# Mutating a minibinder against a PTS EIIB type-4 domain-containing protein

The target is a PTS EIIB type-4 domain-containing protein from Lachnospiraceae.

Target sequence: MGKIVLTRIDNRMIHGQVASGWIGKSNAGKIVVVDTVTADNEMMRDLLFLAVPVGVKFSVYTREEAIKEYQKNEFGTETIMLIFKNIQTACECYQAGIKFTSLQIGGTGVRKGAQVLEGPITITQEEYRQLEEIHAAGAEIYLQQTVQSKSTKWDEAKRKVKF

Starting binder sequence: MFDSMSPDEKRAFAEFLSRRIDEAVDEGADALAFARVGSKLYIFGRDPDSPAPPDLDDLDVVPIDTDVLEIAVERLRASADEQDR

Modelled complex:
């Protein structure tokens, strides 16, 4: 049985020193990425895998595959860094039984209709509702871009937006 | 997929990626956007902090950072060199 030590929203999934910093800080033995478009494309999966540090296991799952693999054995025996490309997928997985205890929002990208929470972290009305559902169910939610950034709790961050 | 490439195919793909990375960096982008349309894979430069162009809003795109792709290029070339030994 694995143990999820970090759950992160990052629209770039694995990138630069930000992802490398979080991989190192979490001491994760395995990275699990959940994004259906990436999972369904062998070249995209292979490109991401080439950038994963040596000695760290790596899986990319569709939403449905992630739910099945979690039900099977909670992603294996390693410590897990779980990465969702977007909030919608994280919420869907949470409601389907992948009950992470905390959710770090690291990056969402710029999107039409989204309001700024903190720096480059933006949120739509639907995503606000999805995070409220996860938070009400007991998961801690916080914003933190880099290992050096100060974290901001969801209750504080959500005051920046009105829906 | 990369395990089935010959050394020459790996080098050609690494060179292709390296050129796309250089073009993206010259335009101020820090990621390449990957999109699948039918059986084809499209690769274009993208600034992930800018609004997406309207035509990209209709595609499911995956941005991959140029620094991640530079690591992939380096590893593809090393793999090809090891196969030629």
């Amino acid at each position: 049985m694995g143990k999820i030590v970090l759950t992160r929203i990052d629209n770039r999934m694995i990138h630069g020193q930000v992802a490398s910093g979080w991989i190192g800080k979490s001491n994760a033995g395995k990275i699990v990425v959940v994004d259906t478009v990436t999972a369904d494309n062998e070249m995209m999966r292979d490109l991401l895998f080439l950038a994963v540090p040596v000695g760290v296991k790596f899986s990319v799952y569709t939403r449905e595959e992630a739910i099945k693999e979690y039900q099977k054995n909670e992603f294996g025996t390693e410590t897990i860094m779980l990465i969702f490309k977007n909030i919608q997928t994280a919420c869907e997985c949470y409601q389907a039984g992948i009950k992470f205890t905390s959710l770090q929002i690291g990056g969402t990208g710029v999107r039409k209709g989204a309001q700024v929470l903190e720096g480059p972290i933006t949120i739509t009305q639907e995503e606000y509702r999805q995070l409220e559902e996860i938070h009400a169910a007991g998961a801690e939610i916080y914003l933190q871009q880099t290992v050096q950034s100060k974290s901001t709790k969801w209750d504080e961050a959500k005051r920046k937006v009105k829906f | 997929m990369f395990d089935s490439m010959s050394p020459d195919e790996k080098r050609a793909f690494a060179e292709f990626l390296s050129r796309r990375i250089d073009e993206a960096v010259d335009e101020g982008a820090d990621a390449l956007a990957f999109a699948r349309v039918g059986s084809k894979l499209y690769i274009f430069g993208r600034d992930p902090d800018s609004p997406a162009p309207p035509d990209l809003d209709d595609l499911d795109v995956v941005p991959i950072d140029t620094d991640v792709l530079e690591i992939a290029v380096e590893r593809l070339r090393a793999s090809a060199d090891e196969q030629d030994r």

All structures and outcomes here are computed rather than measured, so real binding may differ.

## P48M

Can P48M be regarded as beneficial for engaging the target?

Prediction: Yes, it is beneficial. In the starting design, the binder's loop residue Pro48 rests against target Arg12. Met48 keeps that contact, while binder Asp65 stops packing against the arginine but retains its salt bridge. A flexible, unbranched methionine may fit along the long arginine side chain better than a proline ring does. This mutant becomes the template, the best design so far, on which further mutations are made.

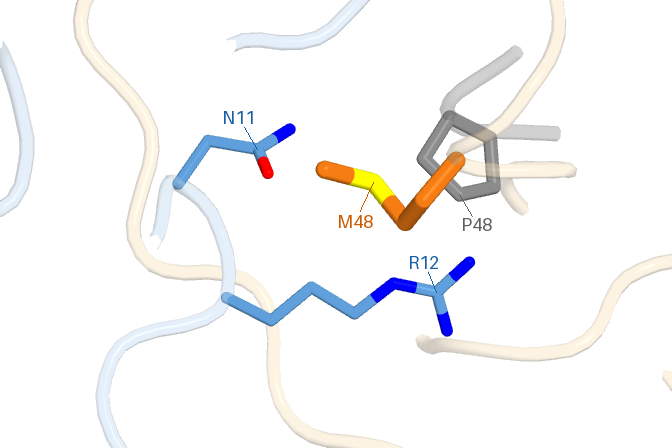
P48M beside target Asn11 and Arg12, with the old side chain in gray, the new one in orange and target residues in blue. In every panel, a dashed line is a polar contact in that particular model; the description keeps to bonds found in a majority of the models.

## P7A, R36K, M48I and D65E

Are P7A, R36K, M48I and D65E bad news for binding?

Prediction: Yes, modelled binding suffers. Binder Ile48 still touches target Arg12, and Glu65 still pairs with its charge. However, position 65 loses its hydrogen bond to target His15, binder Asp30 loses its salt bridge to Arg12, and binder Val62 leaves target Thr38. Binder positions 7 and 36 have little or no contact either way. A disturbed polar network around Arg12 is a plausible cause, though no single mutation can be blamed. The template stays.

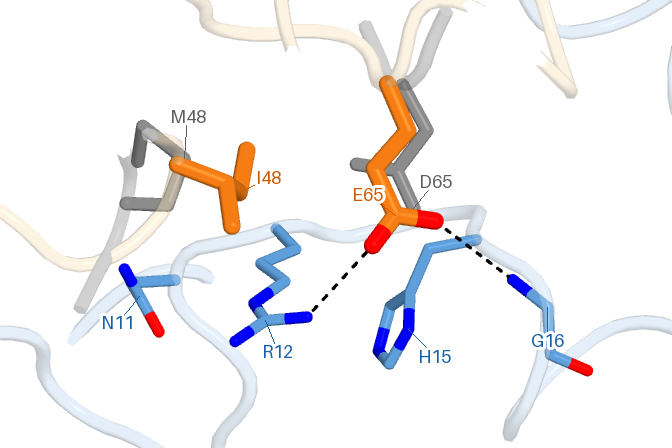
D65E and M48I with target Asn11, Arg12, His15 and Gly16.

## F2I and R36K

Say F2I and R36K go into the binder. Gain, loss, or no real change in binding?

Prediction: A gain is expected. Binder Phe2, in the N-terminal loop, lies against target Asp46 and Leu47. Ile2 keeps both, reaches Met43 on the same helix and makes a backbone hydrogen bond to Asp46. Binder Phe13 also picks up Leu47. Lys36, like the arginine before it, only grazes target Asn41. The contacts suggest that a compact hydrophobic residue seats the N-terminus better, but the two effects are not separated. Both mutations enter the template.

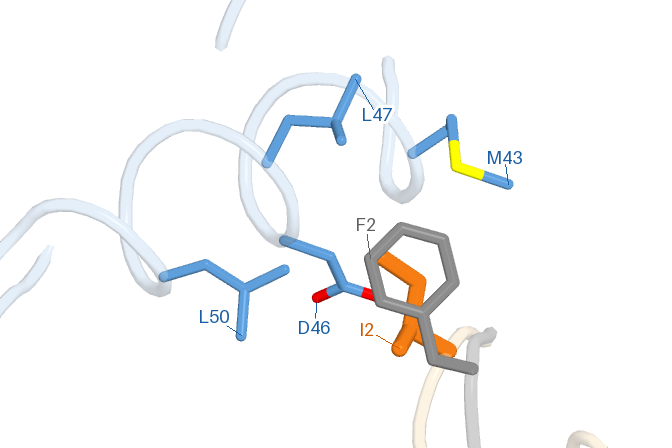
F2I with target Met43, Asp46, Leu47 and Leu50.

## M1I, F34K, D65N and R75A

Is the mutant with M1I, F34K, D65N and R75A a stronger binder than the template?

Prediction: No, it is predicted to be far weaker. It cannot be placed reliably on the target, so only the old contacts offer clues. Binder Met1 lies against target Glu42 and Met43, and Phe34 covers target Met44 and Leu47. Binder Asp65 pairs with target Arg12, while Arg75 hydrogen-bonds to the target backbone at Leu50 and Val52. Putting a charge on a hydrophobic patch while removing two polar anchors probably disrupts too much at once. None of the four is kept.

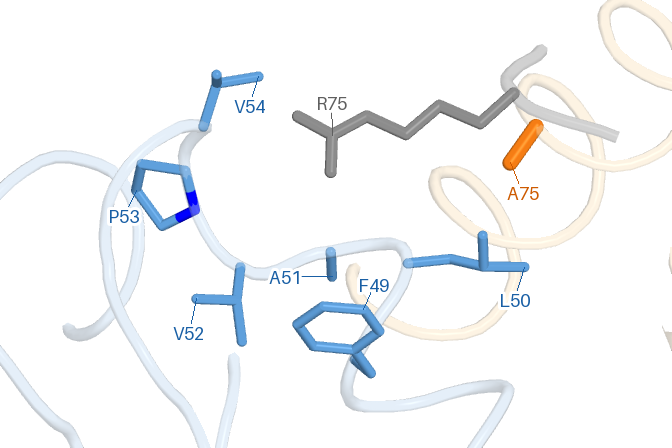
R75A, overlaid on the template's pose, near target Leu50, Ala51 and Val52.

## F13Y and L69Q

Do F13Y and L69Q help or hurt?

Prediction: They hurt badly. On the binder's first helix, Tyr13 meets target Met43 and Leu47 as Phe13 does. On its second, Gln69 only brushes Leu47, like Leu69. Target Met43 gains binder Leu41 as a partner and loses Ile2. These small shifts hardly explain the size of the drop, although both mutations add polar groups beside a greasy surface, where burial may be costly. The template is unchanged.

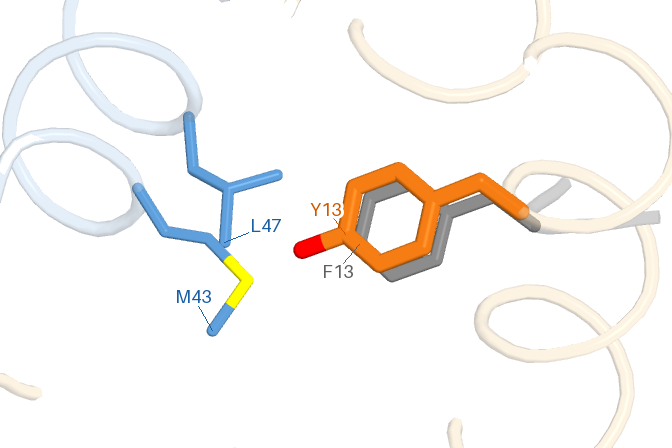
F13Y with target Met43 and Leu47.

## A33G, D55S, I64G and I71V

Is the binder worse than the template after A33G, D55S, I64G and I71V?

Prediction: No, it is expected to bind better. Ile64, on the binder's third strand, presses against target Leu47 and Leu48, whereas Gly64 merely skims Met44. Yet other contacts grow. Binder Val71 settles against target Ala51, which Ile71 hardly reaches, and binder Leu41, Val62 and Pro63 gain target Met43, Asn41 and Met13, respectively. Binder Phe13 loses Leu47, and positions 33 and 55 make no lasting contact.

Trimming bulk may let the surfaces sit closer together, though the credit belongs to the set. All four mutations join the template.

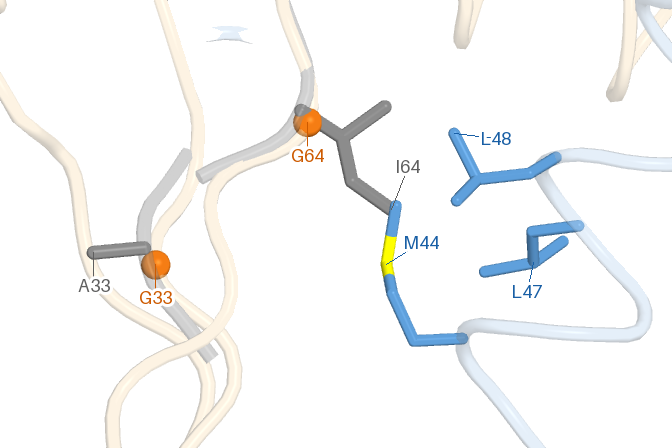
I64G and A33G with target Met44, Leu47 and Leu48.

## D30Q

Can D30Q be counted as beneficial for target engagement?

Prediction: No, it is detrimental. Asp30, on the binder's first strand, forms a salt bridge with target Arg12, which neutral Gln30 scarcely contacts. Binder Asp49 also loses its bridge to Arg12, and binder Val62 loses target Asn41. This lone mutation suggests that the negative charge helps hold the arginine in place for other partners. Asp30 stays.

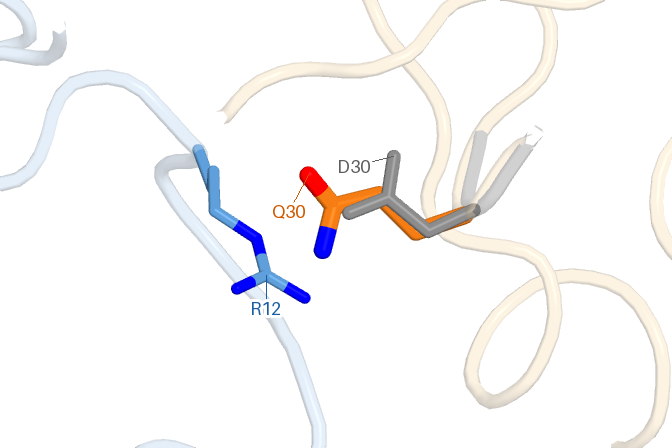
D30Q with target Arg12.

## D30E and M48Y

Frankly, are D30E and M48Y bad news for binding?

Prediction: Yes, computed binding suffers greatly. Binder Glu30 preserves the salt bridge with target Arg12, but Tyr48 gives up methionine's packing there for glancing contacts with target Asn11 and Val110. Binder Asp49 again loses Arg12, and Val62 loses target Asn41. Keeping the charge is not enough in this pair, so side-chain length and shape probably matter too. Neither mutation is retained.

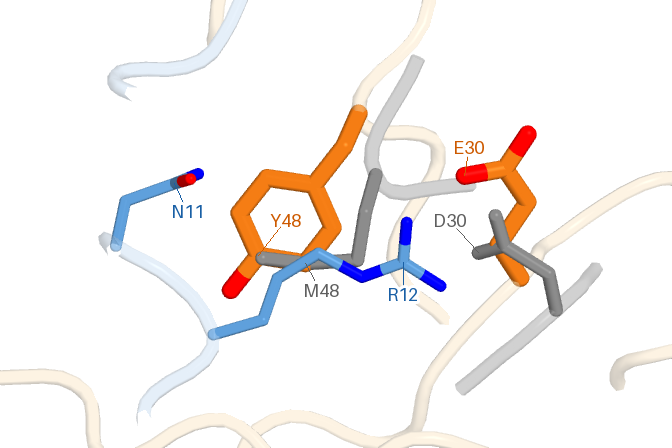
M48Y and D30E with target Asn11 and Arg12.

## D30Y, D60Y, V62S and P63E

Suppose the binder carries D30Y, D60Y, V62S and P63E. Gain, loss, or no real change?

Prediction: A large loss, with no dependable bound arrangement. In the template, binder Asp30 pairs with target Arg12 and Asp60 touches target Val37. Binder Val62 nestles among target Val37, Thr38, Asn41 and Met44, while Pro63 meets target Met13 and Lys85. Removing an acid from the arginine's surroundings and making two packing residues polar may undermine both regions. The template stands.

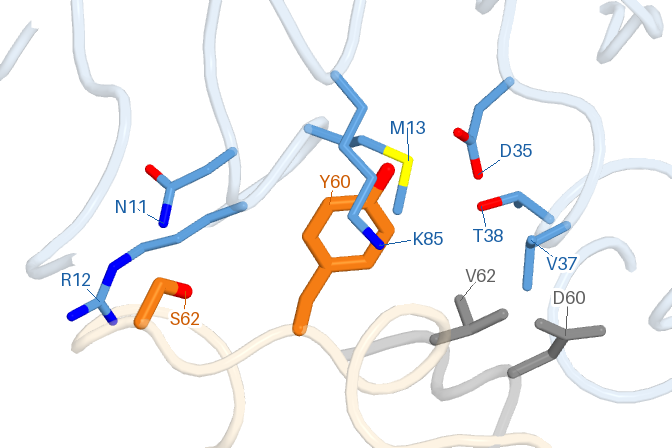
D60Y and V62S, overlaid on the template's pose, with target Met13, Val37, Thr38 and Lys85.

## I2L, K36Y, P63F and V71E

Do I2L, K36Y, P63F and V71E make a stronger binder than the template?

Prediction: No, a much weaker one is expected. Binder Leu2 keeps target Asp46 and Leu50 but loses Met43 and Leu47. Tyr36 trades lysine's hydrogen bond to the target's Asp40 backbone for packing against Asn41. Phe63 loses proline's fit against target Met13 and Lys85, and Glu71 leaves target Ala51. Binder Asp67 also loses its hydrogen bond to the target's Gly16 backbone. The damage is too widespread to assign to one mutation, and all are dropped.

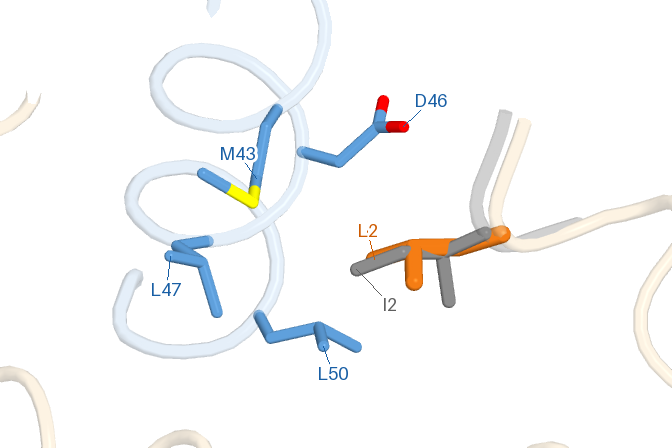
I2L with target Met43, Asp46, Leu47 and Leu50.

## P63V

Does P63V help or hurt?

Prediction: It hurts severely. Binder Pro63 sits against target Met13 and Lys85, while Val63 makes only faint contact with target Asn11, Met13 and Met44. Binder Ile2 also slips off target Met43. Since valine is nonpolar too, proline's ring shape or backbone restraint seems to be what counts, which also fits the poor contacts of Phe63. The template keeps Pro63.

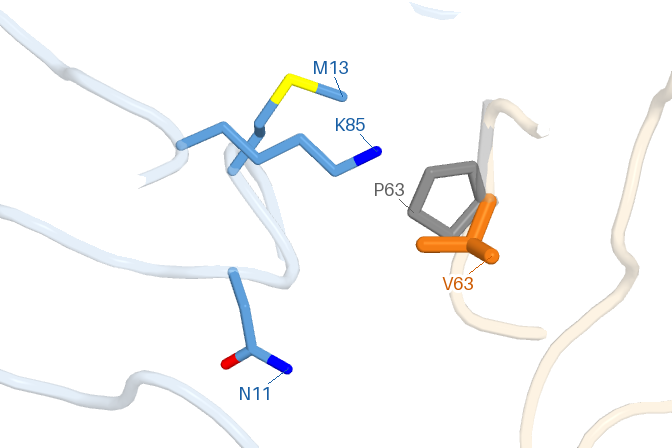
P63V with target Asn11, Met13 and Lys85.

## D65P

Is the binder worse than the template after D65P?

Prediction: Yes, its modelled binding is far worse. Binder Pro65 still lies against target Arg12 and His15, and binder Met48 gains target Asn11, but aspartate's salt bridge to Arg12 disappears. The lost charge is a likely cause, and proline may also distort the strand. The earlier Glu65 mutant keeps the bridge yet falls behind, so charge alone guarantees nothing. Asp65 remains.

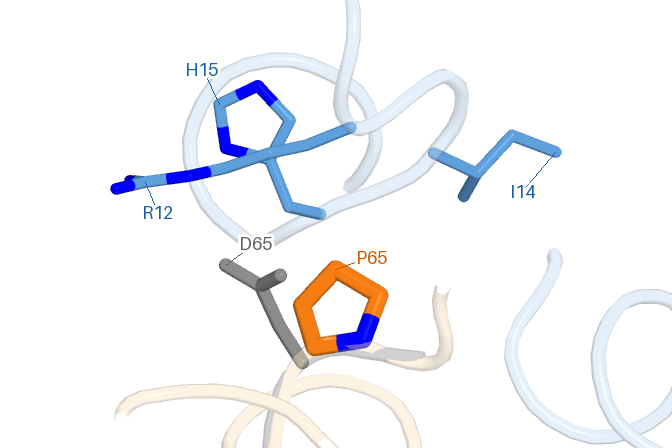
D65P with target Arg12, Ile14 and His15.

## V62S

Can V62S be considered beneficial for engaging the target?

Prediction: No, it is detrimental. Binder Val62 contacts target Val37, Thr38, Asn41 and Met44. Ser62 adds a hydrogen bond to Thr38 and still touches Met44, but no longer reaches Val37 or Asn41. The new bond apparently fails to repay the lost nonpolar packing. Val62 is retained.

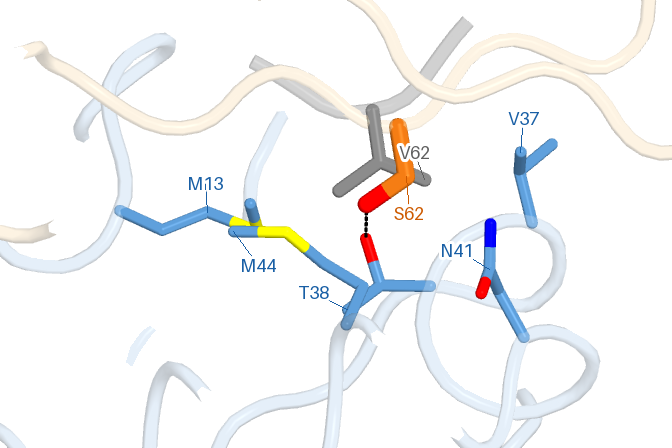
V62S with target Val37, Thr38, Asn41 and Met44.

## V62T and V68R

Plainly put, are V62T and V68R bad news for binding?

Prediction: Yes, expected binding falls sharply. Like serine, binder Thr62 hydrogen-bonds to target Thr38 and loses Val37 and Asn41. Binder Arg68 keeps valine's contacts with target His15 and Ala51, adding a hydrogen bond to the Ala51 backbone. Elsewhere, binder Pro63 exchanges target Lys85 for Arg12, Phe13 replaces Leu69 against target Leu47, and binder Leu41 leaves target Met43. Polar replacements seem to unsettle the packing, though their separate shares are unknown. Both valines stay.

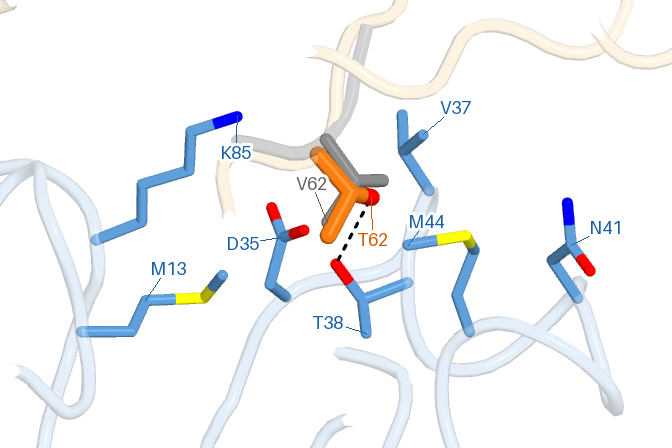
V62T with target Val37, Thr38, Asn41 and Met44.

## G45E, S50D, D57E and A80Y

Say G45E, S50D, D57E and A80Y are built into the binder. Gain, loss, or no real change?

Prediction: A large loss, and the mutant finds no convincing position on the target. In the template, binder Ser50 just brushes target Val110, and the other three have no persistent contact, so the contacts do not explain the result. One possibility is that replacing Gly45 on the second strand with a larger, charged residue disturbs the binder's own fold. None is carried forward.

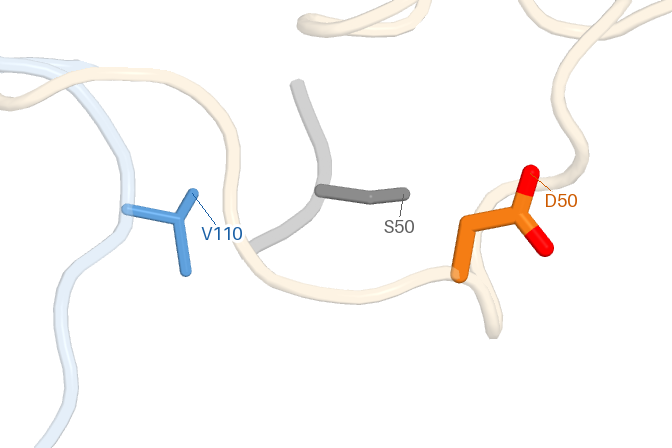
S50D, overlaid on the template's pose, near target Val110.

## What this target wants from a binder

The best design comes from the A33G, D55S, I64G and I71V mutant and also carries P48M, F2I and R36K. It is predicted to bind far better than the start, with a confidently modelled interface.

Final binder sequence: MIDSMSPDEKRAFAEFLSRRIDEAVDEGADALGFAKVGSKLYIFGRDMDSPAPPSLDDLDVVPGDTDVLEVAVERLRASADEQDR

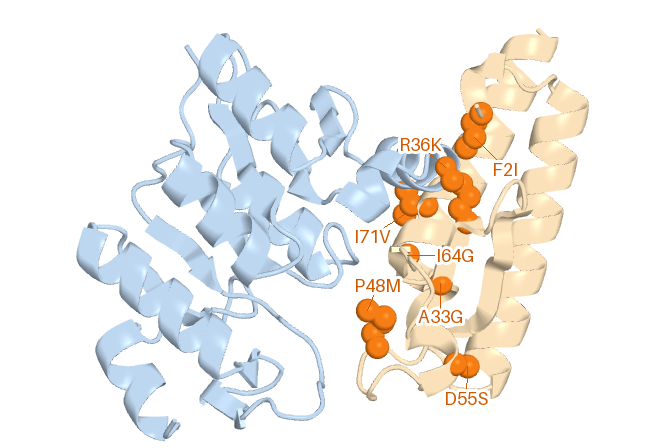
The final complex, with the target in pale blue, the binder in pale orange and side chains that differ from the start as orange spheres.

Around target Arg12, the predictions favor short acids at binder positions 30, 49 and 65, with a flexible methionine at 48. Along the target helix bearing Met43, Met44, Leu47, Leu50 and Ala51, they favor hydrophobic cover from binder residues such as Ile2, Phe13, Phe34, Val68, Leu69 and Leu76. Hydrogen bonds from the binder's N-terminal backbone, Lys36, Asp67 and Arg75 border this patch, although their individual worth is untested.

On the binder's third strand, single mutations support nonpolar valine at 62 and, more strongly, proline at 63 and aspartate at 65. Smaller residues at 64 and 71 are favored as part of a group. The predictions argue against removing the acids around Arg12, replacing Pro63, adding polar groups to the hydrophobic face, or trading snug packing for an extra hydrogen bond.